# Fitting a nanobody to a hydroxymyristoyl-ACP dehydratase

This site asks a binder to cover a largely nonpolar surface while also satisfying the polar groups within it: a glutamate, a glutamine and the exposed backbone of a strand. Burying hydrocarbon is generally favorable, but burying a polar group without a partner is costly, so side chains and backbone must fit together. The target is a hydroxymyristoyl-ACP dehydratase from Bacteroidales, possibly a single domain of the protein, and the binder is a 116-residue nanobody.

Target sequence: MDNIVDLIPQRAPIIMVDEFMGMEGNHSKTRLLVKEENIFVNDGLLTECGLIEHIAQSAAARVGFIFKHKNLPIPIGYIGAVNDFILLSNPKKGDLIVTDIEIITEVLNITLIQAHCYVENELVASSKMKIFLETNEA

Starting nanobody: QVQLQESGGGLVQAGGSLRLSCAASGNISSLLFVGWYRQAPGKEREFVAGILGSGTYYADSVKGRFTISRDNAKNTVYLQMNSLKPEDTAVYYCAATRAGAWYMYWGQGTQVTVSS

The predicted pose of the binder on its target:
């Protein structure tokens, strides 16, 4: 199992993914235990900003996994748009979030993903995101 | 694209103070997170202090001694380090990220040496 810091560039205290759980086909899964001390937790609840960051880092972890296992440099990427964000409930401290990232479309340097976030197998949030990969200019 | 340049490091006696500066080439007010990390010889890089939105955050080992601040007009982040100890000796790095970005911007580092 890969260490998350080998897959994504974020470091404590802004890491919002504990583990990349793997991928199959166009799906990947990540998890995050919501801790009280998480800097995106306010009054015991994970904020929308923190949840969006978690989704973004989950997508980055998939890309990091793919490139690392091809022995290639992990590309730089950006969230270009967040669409259809739906928050059904705010995860709270102690919750374990399991997030599915599905690749909808890949065209050139643009990837559209669908994210579904679950706590105890109940959907708590979903969103689509457009992700842009930069060309490597070292 | 944000480029970060640290300055203000040096040699100081235990109990002394230093102020580190991190000049940014981009608008720091638009960043999700800006902060300071440090790496001592033979150790992994560790978080020191950071700003997320309007909040400030500190590693337990520096609480009460270090203060992070930013000056958006000067596009600069500061780390005021007081009551320095030999264990604070390290290379200090400025770091930043935007919301949803898959990278962290890092500076080149500045050496802080605290002699007993």
């Amino acid at each position: 199992m890969d260490n998350i810091v080998d897959l994504i560039p974020q470091r404590a205290p802004i890491i919002m993914v504990d583990e990349f759980m793997g991928m199959e086909g166009n799906h990947s899964k990540t998890r995050l235990l919501v801790k009280e001390e998480n800097i995106f937790v306010n009054d015991g609840l994970l904020t929308e900003c923190g949840l969006i960051e978690h989704i973004a880092q989950s997508a980055a972890a998939r890309v990091g996994f793919i490139f690392k296992h091809k022995n290639l440099p992990i590309p730089i990427g950006y969230i270009g748009a967040v669409n259809d964000f739906i928050l059904l409930s705010n995860p709270k401290k102690g919750d374990l979030i399991v997030t599915d990232i599905e690749i909808i479309t890949e065209v050139l340097n643009i990837t559209l993903i669908q994210a579904h976030c679950y706590v105890e197998n109940e959907l708590v949030a979903s969103s689509k995101m457009k992700i842009f990969l930069e060309t490597n200019e070292a | 694209q944000v480029q970060l340049q640290e300055s203000g490091g040096g040699l100081v006696q235990a109990g002394g103070s230093l102020r580190l500066s991190c000049a940014a080439s981009g608008n720091i007010s638009s960043l999700l997170f800006v902060g300071w990390y440090r790496q001592a010889p033979g150790k992994e890089r560790e978080f020191v202090a950071g700003i997320l939105g309007s909040g400030t955050y500190y590693a337990d080992s520096v609480k009460g001694r270090f203060t992070i601040s930013r000056d958006n007009a000067k596009n600069t982040v500061y780390l005021q380090m007081n009551s320095l100890k030999p264990e604070d000796t390290a290379v200090y790095y400025c770091a930043a990220t935007r919301a949803g970005a898959w990278y962290m911007y890092w500076g080149q580092g500045t050496q802080v040496t605290v002699s007993s």

All structures and effects on binding described here are computed, not measured. Residues are numbered sequentially along each chain, without an antibody numbering scheme.

In the starting model, the binder's CDR3 lies against a target strand, with Trp102 reaching between that strand and a helix. CDR1, CDR2 and two framework residues meet the target's loops around Pro13 and Phe40. Each design alters the running best, initially this starting nanobody, and is compared with it.

## Design 1: L52I

The model suggests that L52I leaves affinity for the target lower than before. The binder's Leu52, in CDR2, packs against the target's loop residues Ile39 and Phe40. With isoleucine there, the complex cannot be placed reliably, so no new contacts can be read.

The two residues are isomers, which points to shape as the cause. Isoleucine branches next to the backbone and may crowd the loop or present less of its tip to the target. The starting nanobody remains the running best.

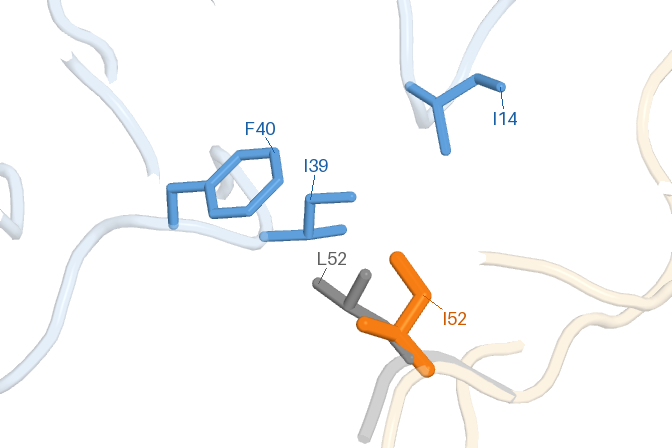
L52I near the target's Ile14, Ile39 and Phe40, with the old side chain gray, the new one orange and target residues blue. Only one of the repeated predictions is pictured each time, with dashes for its possible hydrogen bonds; the description keeps to bonds found in a majority of the models.

## Design 2: G100N + M104Q

G100N + M104Q is predicted to impair binding. In CDR3, Gly100 uses its backbone to hydrogen bond with the target's Glu53 and with the backbone of Ile79. The binder's Met104 rests on the target's Pro9, Gln10 and Ile14.

The altered binder has no dependable docked position. Asparagine may crowd a close backbone approach, and glutamine brings a polar amide to a mostly nonpolar contact. Either could be responsible, and neither is kept.

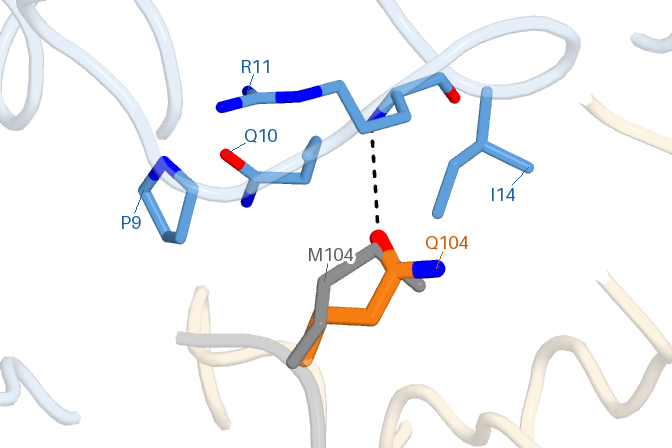
M104Q beside the target's Pro9, Gln10, Arg11 and Ile14.

## Design 3: L32Y + Y103N

Predicted affinity following L32Y + Y103N, with the running best as reference, is roughly maintained. Leu32 in CDR1 packs against the target's Phe40 and Glu53, whereas tyrosine trades that packing for a hydrogen bond to Glu53. In CDR3, Asn103 touches the target's Ile76 as Tyr103 did.

Elsewhere, the binder's Thr97 loses contact with the target's Ile14, and the backbone bonds from Gly100 to Glu53 and from Ala101 to Gln10 disappear. The new hydrogen bond may simply offset these losses. The running best is unchanged.

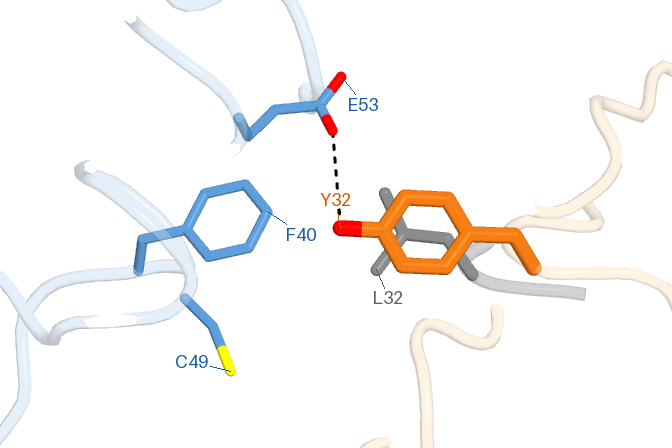
L32Y with the target's Phe40, Cys49 and Glu53.

## Design 4: W102H + M104F

Should W102H + M104F be adopted, the target is expected to be held more weakly. The binder's Trp102 packs against the target's helical Ala59, Ala60 and Val63 and its strand residues Gly77, Ile131 and Leu133. Its indole donates a hydrogen bond to the backbone of Ala56, while its own backbone pairs with Gly77.

No convincing complex emerges after the changes. Histidine is smaller and more polar, and probably underfills this pocket. Phenylalanine may also be too rigid for the place Met104 occupies by the target's Pro9 and Ile14. Both changes are dropped.

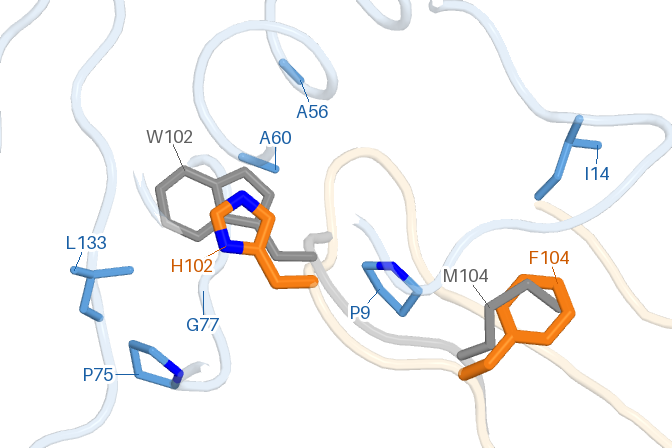
W102H + M104F among target residues including Pro9, Ile14, Ala56, Ala60 and Leu133.

## Design 5: Y57L + A101V

If the binder undergoes Y57L + A101V, its complex with the target is predicted to form far less readily. Tyr57 in CDR2 lies on the target's Ile39, and the backbone of Ala101 in CDR3 hydrogen bonds to the target's Gln10.

The model cannot settle on a binding arrangement for this variant. Leucine gives up a broad aromatic face, while valine's branching could disturb the CDR3 backbone next to Trp102. The two effects cannot be separated, and the running best stands.

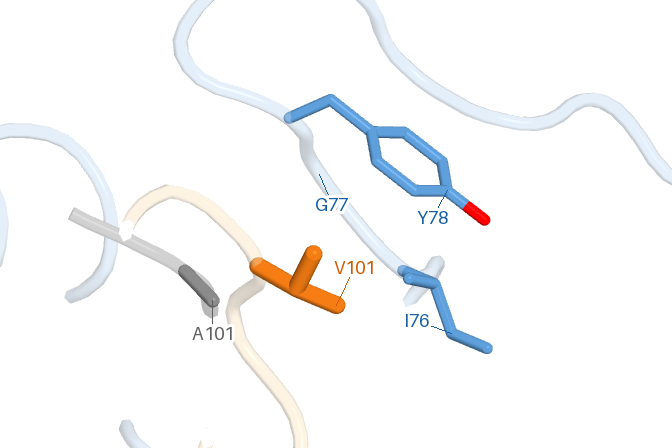
A101V alongside the target's Ile76, Gly77 and Tyr78.

## Design 6: G100M + M104L

The computed outcome of G100M + M104L is a large loss of binding to the target. The binder's Gly100 originally bonds to the target's Glu53 and Ile79, and Met104 covers Pro9, Gln10 and Ile14. The variant's placement is too uncertain to show what survives.

Both a polar and a nonpolar replacement for Gly100 have now accompanied a predicted loss, consistent with little room for a side chain. Both designs also replace Met104, however, so its flexible, unbranched shape could matter as much. Neither change is retained.

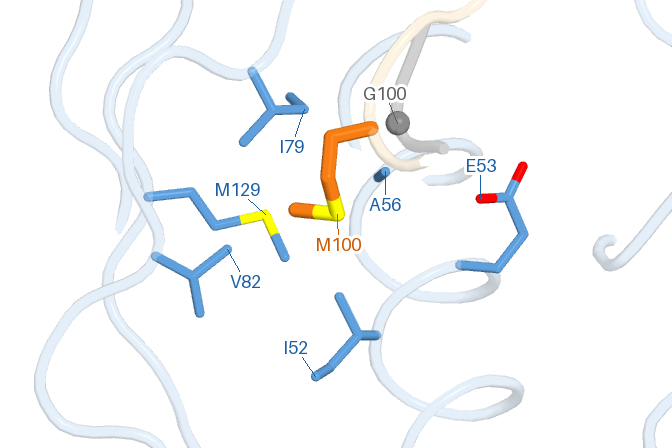
G100M near target residues including Ile52, Glu53, Ala56 and Ile79.

## Design 7: L52H + Y103K

The model suggests that L52H + Y103K raises affinity for the target. The binder's His52 packs against the target's Ile39 and Phe40, as leucine did, and Lys103 takes over tyrosine's contact with the target's Ile76.

Since the partners are the same, the contacts do not explain the gain. A flat imidazole may sit well against Phe40, and lysine can lay its hydrocarbon stem on Ile76 while leaving its charge in water. The pair shares the credit and enters the running best.

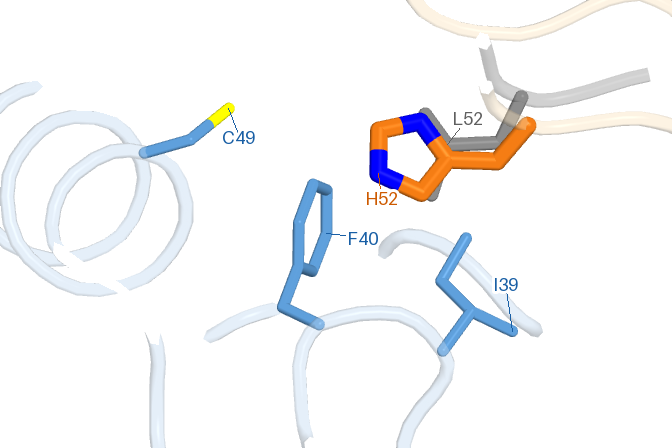
L52H beside the target's Ile39, Phe40 and Cys49.

## Design 8: V34I + A99L

V34I + A99L is predicted to improve binding. Ala99 in CDR3 only grazes the target's Glu53, but leucine reaches far enough to pack against both Ile52 and Glu53 on the target helix. Binder position 34, in CDR1, has no consistent contact with the target as either valine or isoleucine.

The added nonpolar packing at position 99 is the more visible explanation, although Ile34 could help by supporting the nanobody's loops from within. Both changes are carried forward.

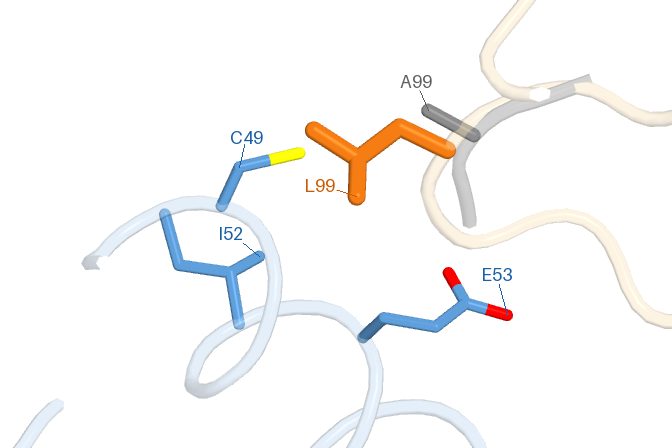
A99L against the target's Cys49, Ile52 and Glu53.

## Design 9: L31F

With the running best as reference, modelled affinity following L31F increases. Neither leucine nor phenylalanine at this CDR1 position makes lasting contact with the target.

The gain belongs to this single change, yet no direct interaction accounts for it. The ring might steady CDR1 and so help position the binder's neighboring Leu32 and Phe33. Phe31 joins the running best.

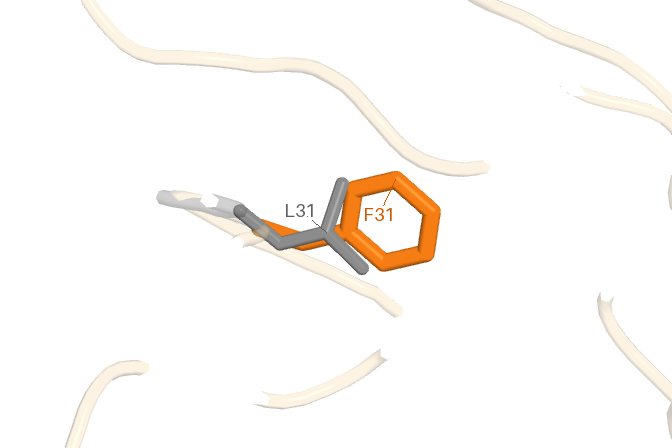
L31F, with no target residue close enough to be drawn.

## Design 10: H52S + W102Y

Should H52S + W102Y be adopted, the target is expected to be held much more weakly. The binder's His52 covers the target's Ile39 and Phe40, and Trp102 fills the pocket between helix and strands. With both replaced, no trustworthy arrangement of the complex is found.

Serine is probably too short to cover its patch, and tyrosine has a narrower ring than tryptophan, with its donor in a different place. Two contact regions may therefore weaken at once. The changes are discarded.

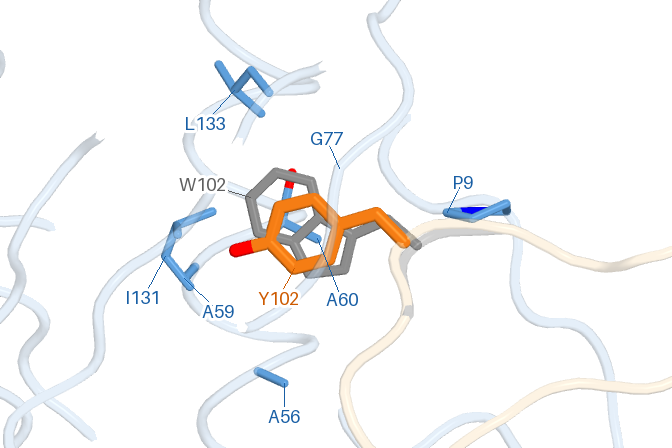
W102Y among target residues including Ala56, Ala59, Ala60, Ile131 and Leu133.

## Design 11: L32F + Y57W

If the binder undergoes L32F + Y57W, the complex is expected to form much less readily. Phe32 keeps leucine's contacts with the target's Phe40 and Glu53 and adds Cys49. Trp57 rests on the target's Ile39, just as tyrosine did.

Nothing in these contacts explains so large a drop. The bigger rings may strain the fit around the target loop, though tyrosine at binder position 32 was tolerated in design 3. That casts some suspicion on Trp57 without isolating it. The running best keeps Leu32 and Tyr57.

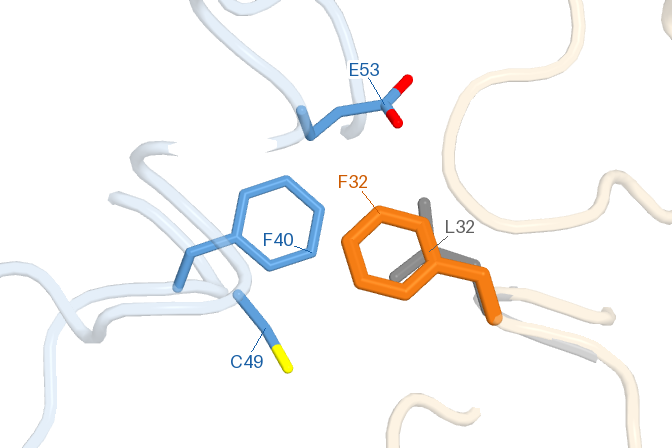
L32F with the target's Phe40, Cys49 and Glu53.

## Design 12: A101R + W102Y

The predicted outcome of A101R + W102Y is a steep loss of binding. The binder's Arg101 preserves the backbone bond to the target's Gln10, adds packing on Tyr78 and forms a salt bridge with Glu134. Tyr102 still occupies the pocket and pairs with the target's Gly77, but it loses Val63, and its side-chain hydrogen bond moves from the backbone of Ala56 to that of Ala60.

A plausible reading is that tyrosine fits the pocket less well and a surface salt bridge cannot compensate. Arginine could also carry a cost of its own. Neither change is adopted.

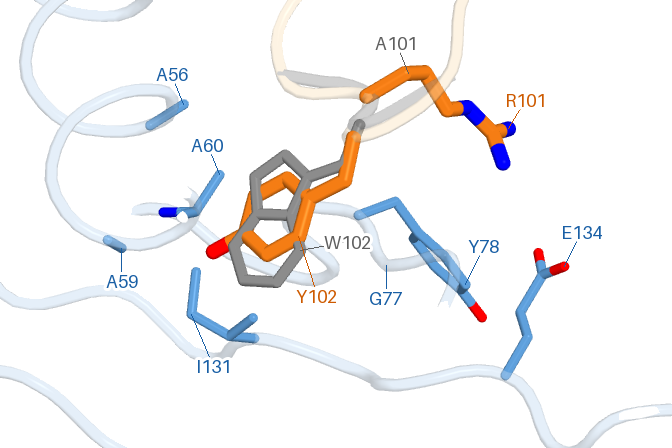
A101R + W102Y with target residues including Ala56, Ala60, Tyr78 and Glu134.

## Design 13: H52M + L99A

The model suggests that H52M + L99A leaves affinity far lower than before. The binder's Met52 still touches the target's Ile39 and Phe40, but Ala99 gives up Ile52 and only brushes Glu53. The binder's Phe33 also loses a contact it has with the target's Ile39 in the running best.

Together with design 8, this supports a role for Leu99 on the helix. Methionine may contribute to the loss too, being more flexible than histidine's ring. His52 and Leu99 stay.

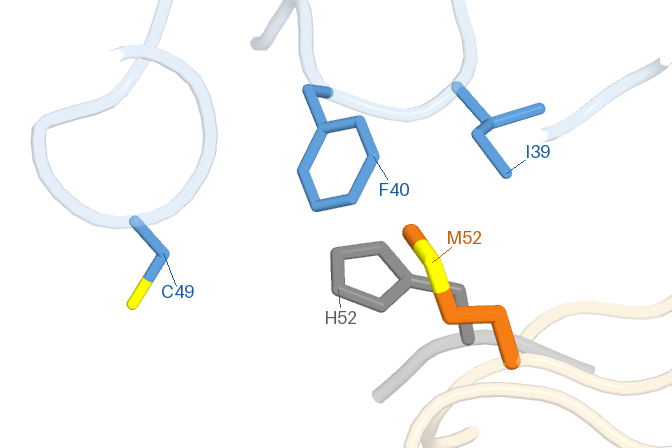
H52M beside the target's Ile39, Phe40 and Cys49.

## Design 14: W102A

W102A is expected to impair binding severely. Alanine removes the indole that spans the target's pocket from Ala59 and Val63 to Ile131 and Leu133, along with its hydrogen bond to Ala56. The model no longer docks the binder with any certainty.

This single change isolates the importance of the side chain. Alanine could in principle still pair with the target's Gly77, so backbone bonding alone appears insufficient. Trp102 is retained.

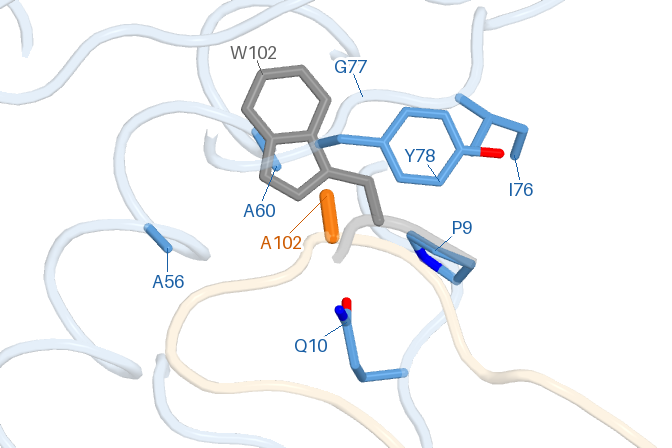
W102A near target residues including Ala56, Ala60, Ile76 and Gly77.

## Design 15: F33Y + T97R

Computed affinity following F33Y + T97R falls far below that of the running best. Phe33 in CDR1 packs against the target's Pro13, Ile14 and Ile39, and Thr97 in CDR3 also touches Ile14. The variant yields no reliable bound structure.

Both changes bring polar bulk to the same nonpolar patch. A buried hydroxyl or a long charged side chain could each disrupt it, and neither is carried forward.

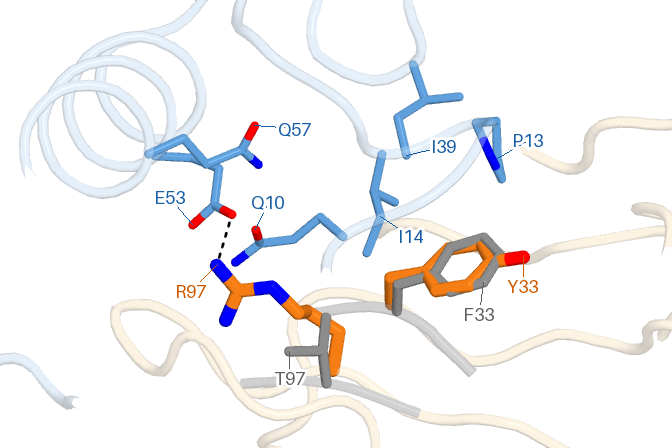
F33Y + T97R near target residues including Pro13, Ile14, Ile39 and Glu53.

## What this target wants from a binder

The best nanobody overall is design 9, which carries L31F + V34I + L52H + A99L + Y103K. It is predicted to bind far better than the starting nanobody, and its interface is modelled with confidence.

Final nanobody: QVQLQESGGGLVQAGGSLRLSCAASGNISSFLFIGWYRQAPGKEREFVAGIHGSGTYYADSVKGRFTISRDNAKNTVYLQMNSLKPEDTAVYYCAATRLGAWKMYWGQGTQVTVSS

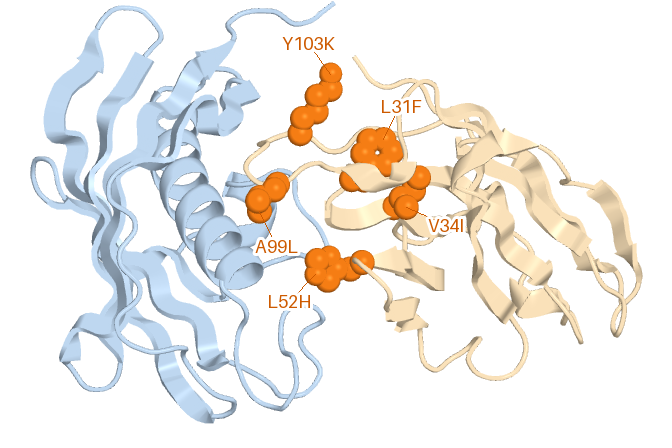
The final complex, with the target pale blue, the binder pale orange and side chains that differ from the start as orange spheres.

The predictions favor a CDR3 anchored by Trp102, which fills the target's helix-and-strand pocket and bonds to Ala56. Around it, they favor Gly100 and Ala101, whose backbones bond to the target's Glu53, Ile79 and Gln10, with Leu99 covering Ile52 and Met104 on Gln10 and Ile14. Position 103 appears more permissive, since tyrosine, asparagine and lysine all reach the target's Ile76.

On the target's loops, the favored arrangement places the binder's Leu32, His52 and Tyr57 around Ile39 and Phe40, and Phe33 and a compact Thr97 on Ile14. Framework Tyr37 and Phe47, never varied, meet the target's Ala12 and Pro13. Phe31 appears to help indirectly, and Ile34 may do so too.

The clearest changes to avoid are removing the indole at binder position 102 and placing isoleucine at 52. Paired changes also argue, less decisively, against a side chain at 100, replacing Met104 or Tyr57, and polar bulk near the target's Ile14. In these predictions, an extra contact or salt bridge is no guarantee of a gain, and preserving the existing fit comes first.